# Mutating a nanobody against a DUF4843 domain-containing protein

The target is a DUF4843 domain-containing protein from Bacteroidales.

Target sequence: MKKMTIILSFLTCVLLSSTCEKDKDKHDLIMFTNNSSELIYVRGSWEYPDTAINFSNPALAGDFYKVAANTSDDPLRLQDTYEGRFEQFEKVMVFVFDAQVLETTPWDTVKAKYLVLKRYDLSLQDLESMNWTITYP

Starting nanobody, numbered sequentially along the chain: QVQLVESGGGLVQAGGSLRLSCAASGSTFIPFLMGWYRQAPGKQRDFLAVILVDGSTSYADSVKGRFTISRDNAKNTAYLQMNSLKVEDTAVYYCAAKPDLLSPTLYWGQGTQVTVSS

Here is the predicted structure of the unmutated complex.
């Protein structure tokens, strides 16, 4: 009873990955890999299906939205989890901007002319299938 | 909603130092990102420094080595230590905060004046 239950419970936790499932199932970031030769800014938004640029200029947060050429970074970090956010939102949108354009063009012009290199519209299932990594381009 | 109140501005001689404070209040959450910006008369608002809840920082090239951003998460307060001040550092200094990197806008304080005299 007592010792056998503890052993089974402990073995079940270890073997059935109760702890591993916890770590595996919870994500507070999406890794972004920039395979291009250009410095880019990467900005997430929960406003799907509204695809307009309705956030402040990413350059106003220093380097935290930048992803250097041929490197990976985490410009999409949350304080909570994406799994929790997807209880309220259908998709996260991820916008990619050329850094030279973003840093030298008035923000209103970037928004009005939609100077976006690429936008990903990702569901929870999409992120799971991508192993929580976006590879640009 | 996040409300931000800056303090610590004033008049200082060139070469001197000032420490600005920004207290965040509102709901009970701690802003993921806090930052400092400034605006001189007739100019656009300039980015100076940002700090994340985990202490990671990023600085504008113009202030690296002279300005240091820090935060005290227990007090929900960000600080800007400004050393070796120059007359061109004269501006209204603004604190800003963002609940997370995906939040649509920055929340702004009302600003504090810093005047550097020669």
């Amino acid at each position: 009873m007592k010792k056998m239950t503890i052993i089974l419970s402990f073995l079940t936790c270890v073997l059935l990955s109760s702890t591993c499932e916890k770590d595996k199932d919870k994500h507070d970031l999406i890794m972004f890999t920039n395979n291009s030769s250009e410095l880019i800014y990467v900005r997430g938004s929960w406003e799907y299906p509204d695809t307009a640029i309705n956030f402040s200029n990413p350059a106003l947060a220093g380097d935290f939205y930048k992803v250097a050429a041929n490197t990976s970074d985490d410009p999409l970090r949350l304080q909570d989890t994406y799994e929790g956010r997807f209880e309220q939102f259908e998709k996260v949108m991820v916008f990619v901007f050329d850094a030279q354009v973003l840093e030298t063009t008035p923000w209103d012009t970037v928004k009005a002319k939609y100077l976006v290199l690429k936008r990903y519209d990702l569901s929870l299932q999409d992120l799971e299938s991508m192993n929580w990594t976006i590879t640009y381009p | 909603q996040v409300q931000l109140v800056e303090s610590g501005g004033g008049l200082v001689q060139a070469g001197g130092s000032l420490r600005l404070s920004c207290a965040a209040s509102g709901s009970t959450f701690i802003p993921f990102l806090m930052g400092w910006y400034r605006q001189a008369p007739g100019k656009q608002r300039d980015f100076l420094a940002v700090i994340l809840v985990d202490g990671s920082t990023s600085y504008a090239d113009s202030v690296k080595g002279r300005f240091t951003i820090s935060r005290d998460n227990a007090k929900n307060t960000a600080y800007l230590q400004m050393n070796s001040l120059k007359v061109e550092d004269t501006a209204v200094y603004y604190c800003a905060a963002k609940p997370d990197l995906l939040s649509p806008t920055l929340y702004w304080g009302q600003g504090t004046q810093v005047t550097v005299s020669s």

All structures and binding effects described here are inferred by computation, and none has been measured.

## V53→D and L101→Y

Changing the nanobody's V53→D in CDR2 and L101→Y in CDR3 gives a large predicted loss against the baseline, the best design so far, which here is the starting sequence. V53 only grazes the target's Q79, whereas L101 rests on the target's Y65 and hydrogen-bonds to it through the backbone. The mutant has no reliable modelled pose, so the effects of the new charge and the larger ring cannot be separated.

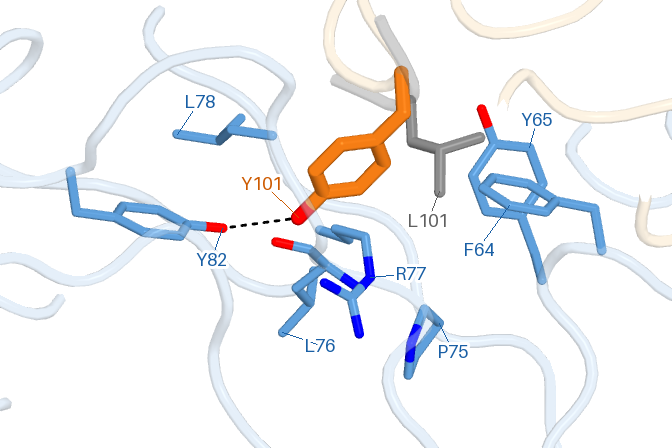
L101→Y near the target's F64, Y65, P75 and R77, with the old side chain gray, the new one orange and target residues blue. These views use one predicted model apiece and draw its polar contacts as dashes; a bond that most other predictions lack is treated as absent in the text.

## D100→N and L102→F

With D100→N and L102→F, both in CDR3, predicted affinity falls sharply. In the baseline, D100 forms a salt bridge with the target's R85, and L102 nestles against the target's G44, W46, L76 and L78. Asparagine removes the charge and phenylalanine needs more room. Either could matter, but no dependable pose emerges to show which.

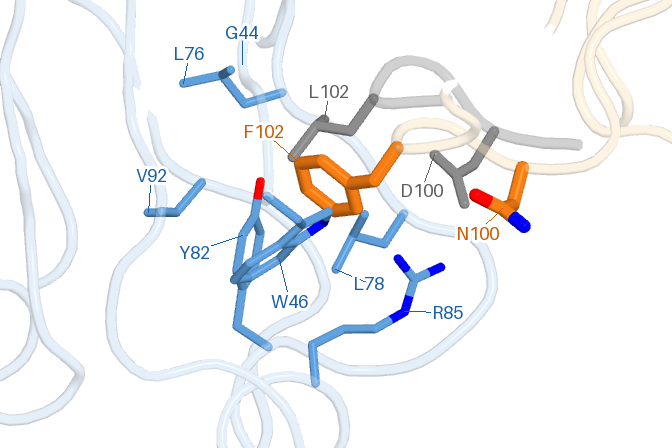
D100→N and L102→F overlaid on the baseline pose, with the target's W46, L76, L78 and R85.

## T57→M and L101→Y

Pairing T57→M in CDR2 with L101→Y brings a predicted loss. Residue 57 hardly meets the target's F64 in either form. Y101 keeps the contacts with the target's Y65, spreads onto P75, L76 and R77, and hydrogen-bonds to the backbone of F64 and P75. However, binder D54 loses its salt bridge to the target's R77, and binder I30 and P99 lose their backbone hydrogen bonds to the target's Q79. The larger ring may gain its contacts by displacing neighbouring loops.

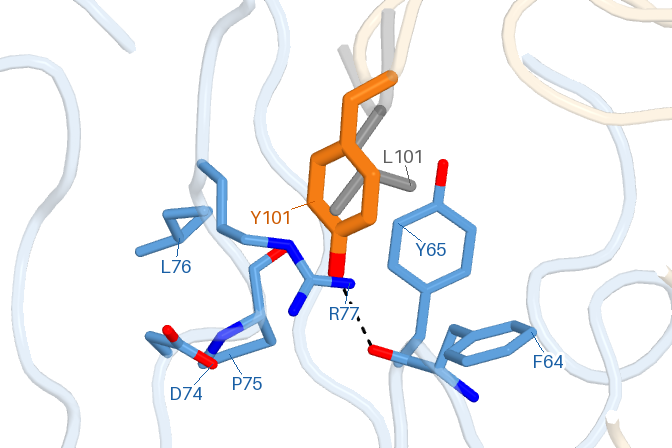
L101→Y beside the target's F64, Y65, P75, L76 and R77.

## D100→Y and L102→R

The combination of D100→Y and L102→R produces a large predicted loss, and the mutant cannot be placed on the target with confidence. Tyrosine cannot reproduce the salt bridge to the target's R85, while arginine brings a positive charge to a largely hydrophobic site near that same residue. Both are plausible causes.

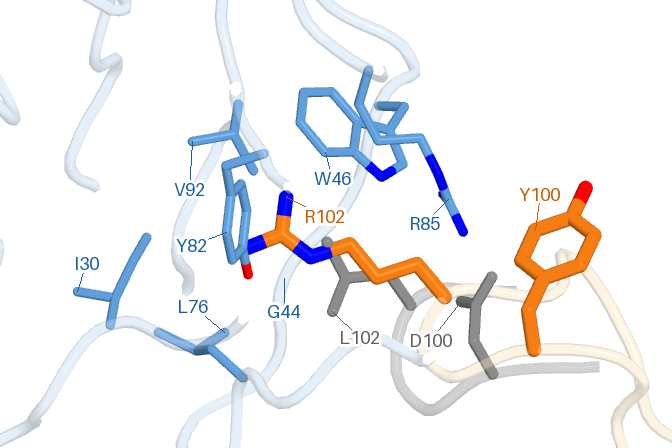
D100→Y and L102→R overlaid on the baseline pose, with the target's W46, L76, Y82 and R85.

## S103→G

After S103→G in CDR3, predicted affinity is essentially unchanged. Residue 103 hydrogen-bonds to the target's R43 through its backbone, which glycine can also do. Binder L102 gains contact with the target's Y82, while binder K98 and P104 lose hydrogen bonds to the target's Y65 and S56, respectively. These shifts may offset one another, and the baseline keeps serine.

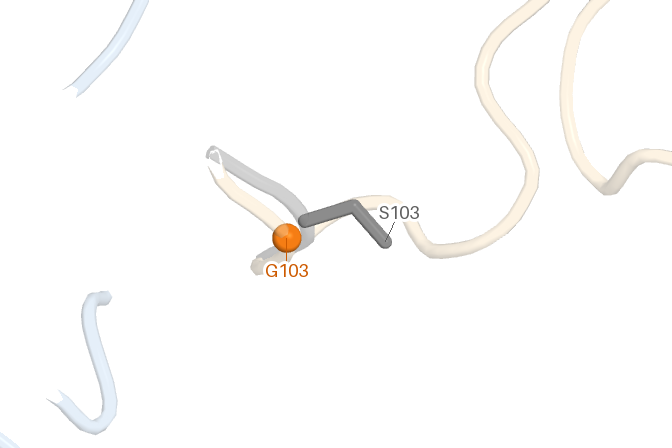
S103→G, with no target residue near enough to be drawn.

## L102→S

On its own, L102→S causes a predicted loss. Serine keeps the backbone hydrogen bond to the target's R43 and adds hydrogen bonds to W46 and R85, but gives up leucine's packing against G44, W46, L76 and L78. New polar contacts appear to be poor compensation for leaving this hydrophobic pocket unfilled.

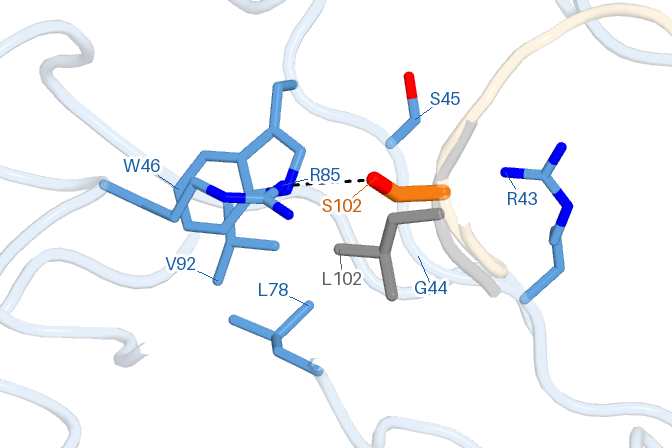
L102→S among the target's R43, G44, W46, L78 and R85.

## L52→R and S103→K

Introducing L52→R in CDR2 together with S103→K makes predicted affinity fall steeply. In the baseline, L52 lies against the target's F64, and the backbone of S103 bonds to the target's R43. Long, positive side chains may be unwelcome near the target's R77 and R43, although without a trustworthy pose this remains conjecture.

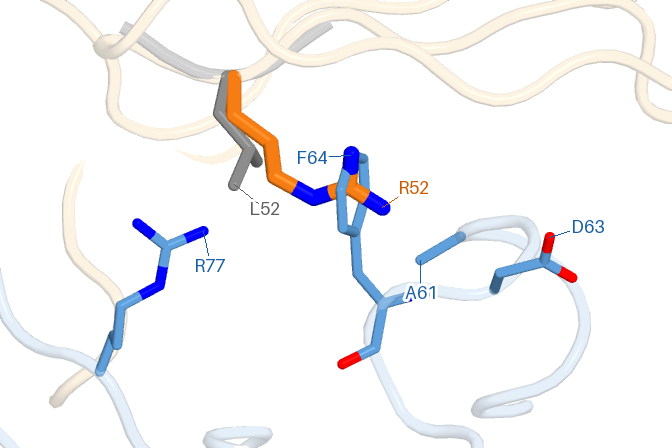
L52→R overlaid on the baseline pose, near the target's D63, F64 and R77.

## S58→D

Replacing a CDR2 serine, S58→D, leads to a predicted loss. Serine fits against the target's G62, D63 and F64 and hydrogen-bonds to both the side chain and the backbone of D63. Aspartate retains the backbone bond but puts one negative charge beside another, and binder V50 also slips off the target's A61. Repulsion is a likely explanation.

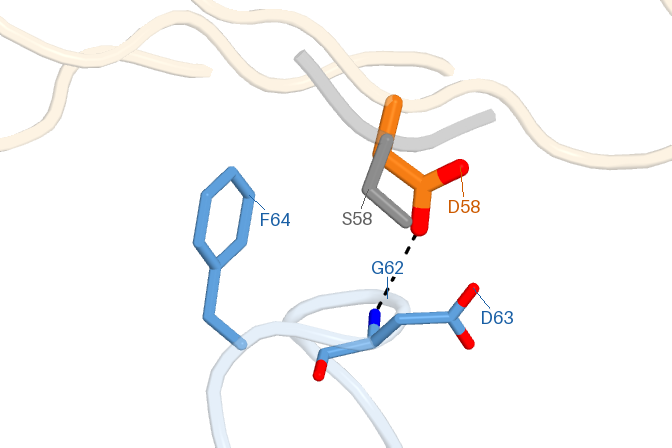
S58→D next to the target's G62, D63 and F64.

## L52→F and K98→N

When L52→F accompanies K98→N in CDR3, the result is a large predicted loss. F52 lies on the target's F64 as leucine did. N98 removes a positive charge near the target's R43 but also loses lysine's hydrogen bond to Y65. Binder L101 gains some packing, yet CDR2 loosens: V50 leaves the target's A61, binder S56 leaves the target's F64, and S58 loses its bond to the backbone of the target's D63. Crowding by the new ring could be responsible, though the two mutations are not separated.

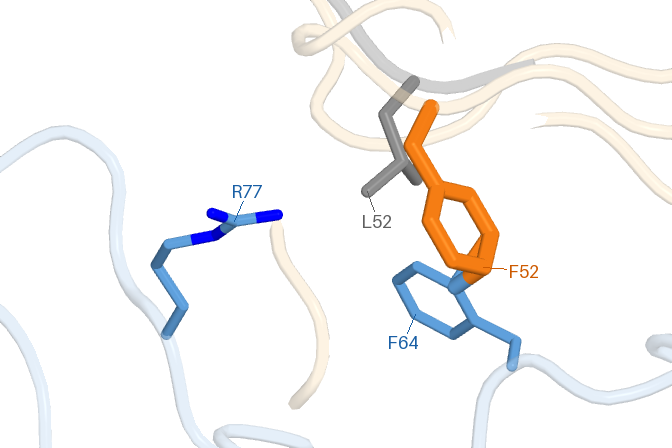
L52→F beside the target's F64 and R77.

## P31→F and K98→L

With P31→F in CDR1 and K98→L, predicted affinity rises. Residue 31 only brushes the target's Q79 before and after. L98 gives up the hydrogen bond to the target's Y65 and removes the like-charge encounter with R43. Elsewhere, binder L33 now packs against the target's A61, and L101 against the target's P75.

Relief of repulsion may help, but the mutant carrying N98 also removed that charge and showed a predicted loss. Leucine's hydrophobicity or the replacement of a rigid proline could contribute, so neither mutation can take sole credit. Both enter the baseline.

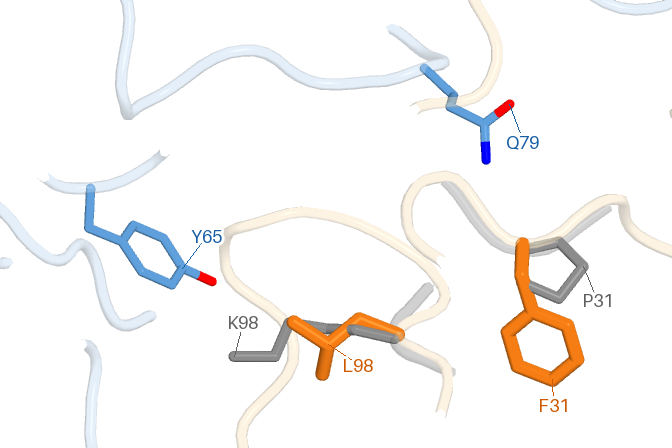
P31→F and K98→L near the target's Q79 and Y65, with the earlier binder overlaid on the mutant's pose.

## L102→F

Tested alone on the updated baseline, L102→F gives a predicted loss. The ring keeps leucine's contacts and also reaches the target's S45, Y82 and V92, but binder D54 loses its salt bridge to the target's R77. Phenylalanine may fit the pocket only by shifting the binder, so broader contact need not mean a better fit.

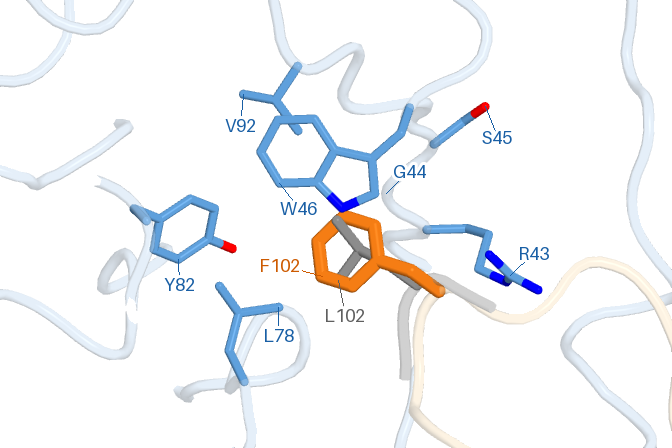
L102→F among the target's G44, S45, W46, L78, Y82 and V92.

## L102→G

Predicted affinity falls a long way with L102→G. The backbone hydrogen bond to the target's R43 survives, but all packing at this position disappears, and binder L101 leaves the target's P75. Glycine empties the pocket and probably makes the loop more flexible. Together with serine and phenylalanine, it suggests that this site needs a hydrophobic side chain of about leucine's size.

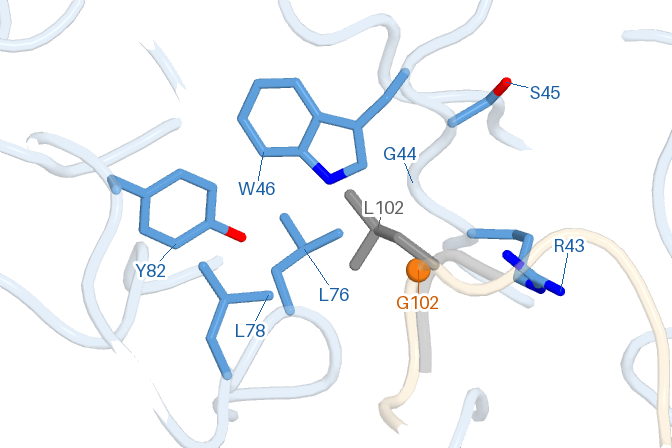
L102→G with the target's R43, G44, W46, L76 and L78.

## I30→R and D100→Q

A mutant carrying I30→R in CDR1 and D100→Q shows a large predicted loss. I30 makes a backbone hydrogen bond to the target's Q79, whereas R30 holds no lasting contact. Q100 reduces the salt bridge with the target's R85 to a hydrogen bond and loses the packing that D100 has on the target's L78 in this baseline. Binder F32 and D54 also part from the target's R77, and L33 from the target's A61. Making the binder more positive near these arginines may be costly.

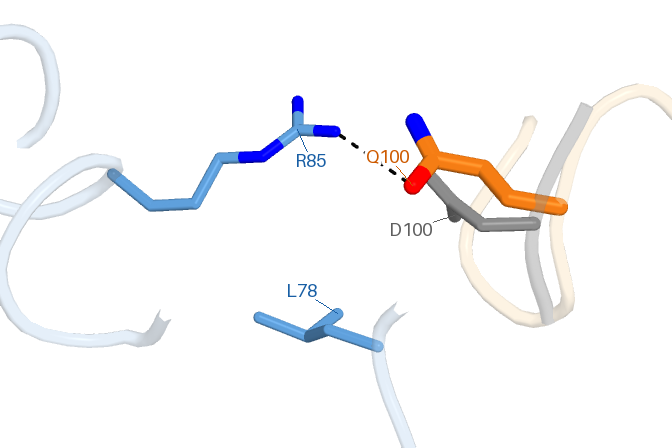
D100→Q beside the target's L78 and R85.

## D54→S and S103→V

Combining D54→S in CDR2 with S103→V sends predicted affinity sharply down. S54 has no stable contact to replace the salt bridge with the target's R77. V103 keeps the backbone bond to the target's R43, and binder P104 gains contacts with the target's F55 and S56. The missing charge pair may explain the loss, but so might a branched side chain constraining CDR3.

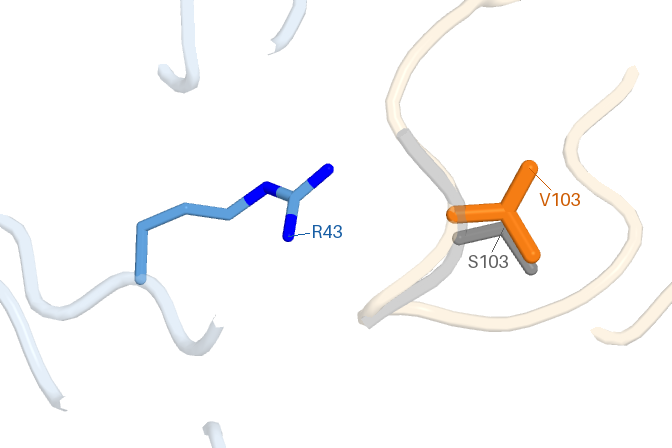
S103→V near the target's R43.

## F32→D

The single CDR1 mutation F32→D yields a predicted gain. Phenylalanine lies against the target's R77 and Q79, while aspartate stays against Q79 and forms a salt bridge with R77. Binder D54 gives up its own bridge to that arginine, so R77 changes partners. Binder L102 also reaches the target's Y82, while L101 leaves the target's P75. Position 32 seems to be a better place from which to pair with R77, and D32 joins F31 and L98 in the baseline.

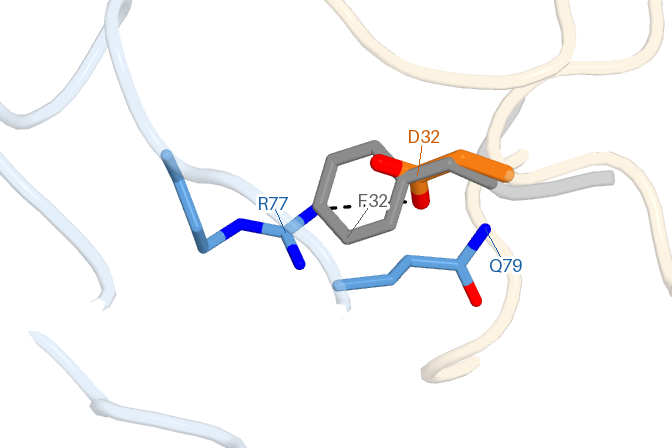
F32→D beside the target's R77 and Q79.

## V50→I and T105→I

Making V50→I in CDR2 and T105→I in CDR3 results in a large predicted loss. I50 packs on the target's A61 and F64 just as valine does, and residue 105 remains at the fringe, near the target's S56. Binder L33 loses its contact with the target's A61, perhaps through crowding. These small changes do not account for the size of the loss.

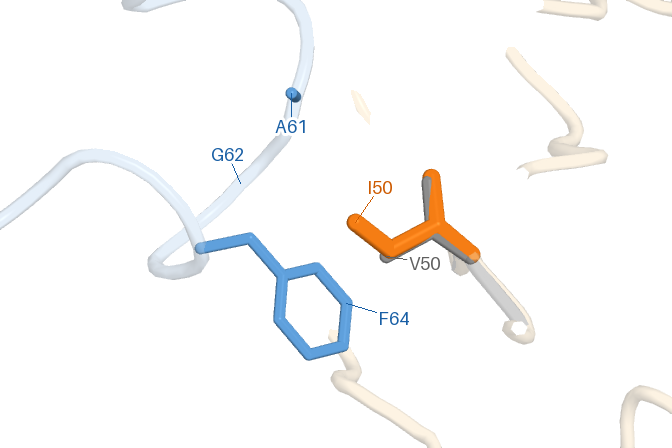
V50→I near the target's A61, G62 and F64, with the earlier binder overlaid on the mutant's pose.

## S103→A

With S103→A alone, predicted affinity falls greatly, and no convincing pose is found. Alanine could in principle keep the backbone bond to the target's R43, and glycine was tolerated in the starting sequence. Serine and glycine may both allow a loop shape that alanine disfavors, but the baselines differ and the contacts offer no explanation.

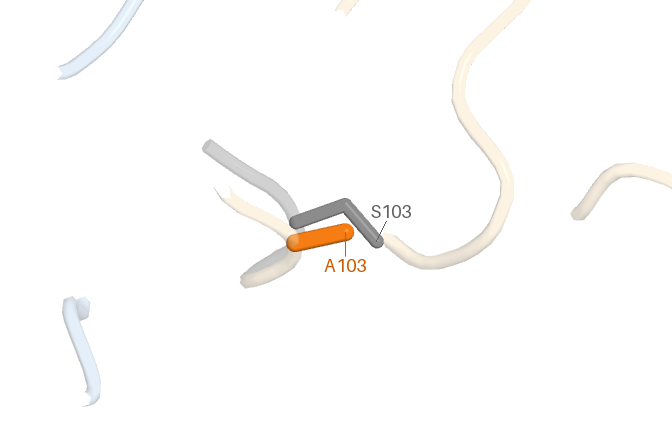
S103→A overlaid on the baseline pose, with no target residue near enough to be drawn.

## L102→R and P104→T

The CDR3 pair L102→R and P104→T gives a large predicted loss and leaves the pose uncertain. In the baseline, L102 fills the hydrophobic pocket, and the backbone of P104 hydrogen-bonds to the target's R43 and S56. Burying a charge and removing proline's rigidity could each disturb the loop.

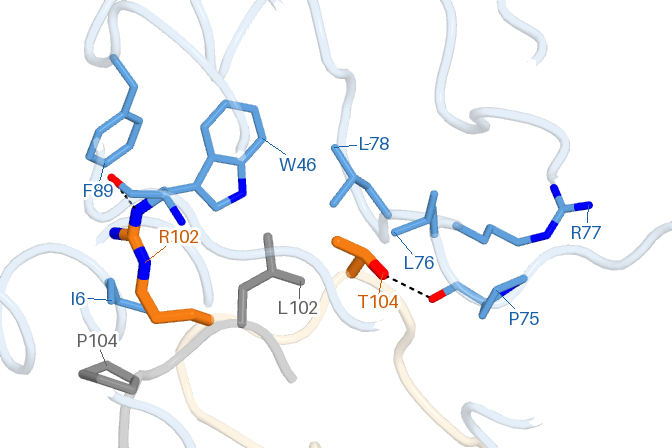
L102→R and P104→T with the target's W46, P75, L76, R77 and L78.

## The design with P31→F, F32→D and K98→L

The best design overall carries P31→F, F32→D and K98→L. It shows a large predicted gain over the starting nanobody, and its interface is modelled with confidence.

Final sequence: QVQLVESGGGLVQAGGSLRLSCAASGSTFIFDLMGWYRQAPGKQRDFLAVILVDGSTSYADSVKGRFTISRDNAKNTAYLQMNSLKVEDTAVYYCAALPDLLSPTLYWGQGTQVTVSS

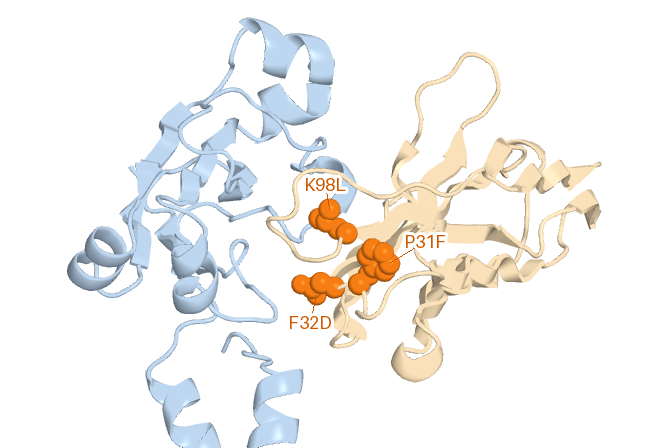
The whole final complex, with the target pale blue, the binder pale orange and the side chains that differ from the start shown as orange spheres.

## What this target wants from a binder

The predictions favor a CDR3 that places leucine at 102 in the pocket formed by the target's G44, W46, L76, L78 and Y82. Smaller, polar and aromatic replacements each bring a predicted loss. Around this anchor, binder residues 101 to 104 make backbone hydrogen bonds to the target's R43, and L101 rests on the target's Y65. Serine at 103 and proline at 104 are best retained, although glycine at 103 is tolerated in the starting sequence.

The predictions also favor acidic partners for the target's arginines: D32 for R77 and D100 for R85. The evidence for D32 is direct, whereas D100 is only ever changed alongside another residue. Leucine at 98, in place of a lysine near the target's R43, is favored as a pair with F31.

Along the target's loop and helix from L60 to F64, the modelled interface uses binder L33, V50 and L52 for packing, framework Y37 and F47 for support, and a small, neutral S58 to hydrogen-bond with the target's D63. The predictions argue against a negative charge at 58 and, less directly, against added positive charges near the target's arginines or bulkier residues at 50, 52 and 101. Extra contacts at one position are of little use if the rest of the interface is displaced to make them.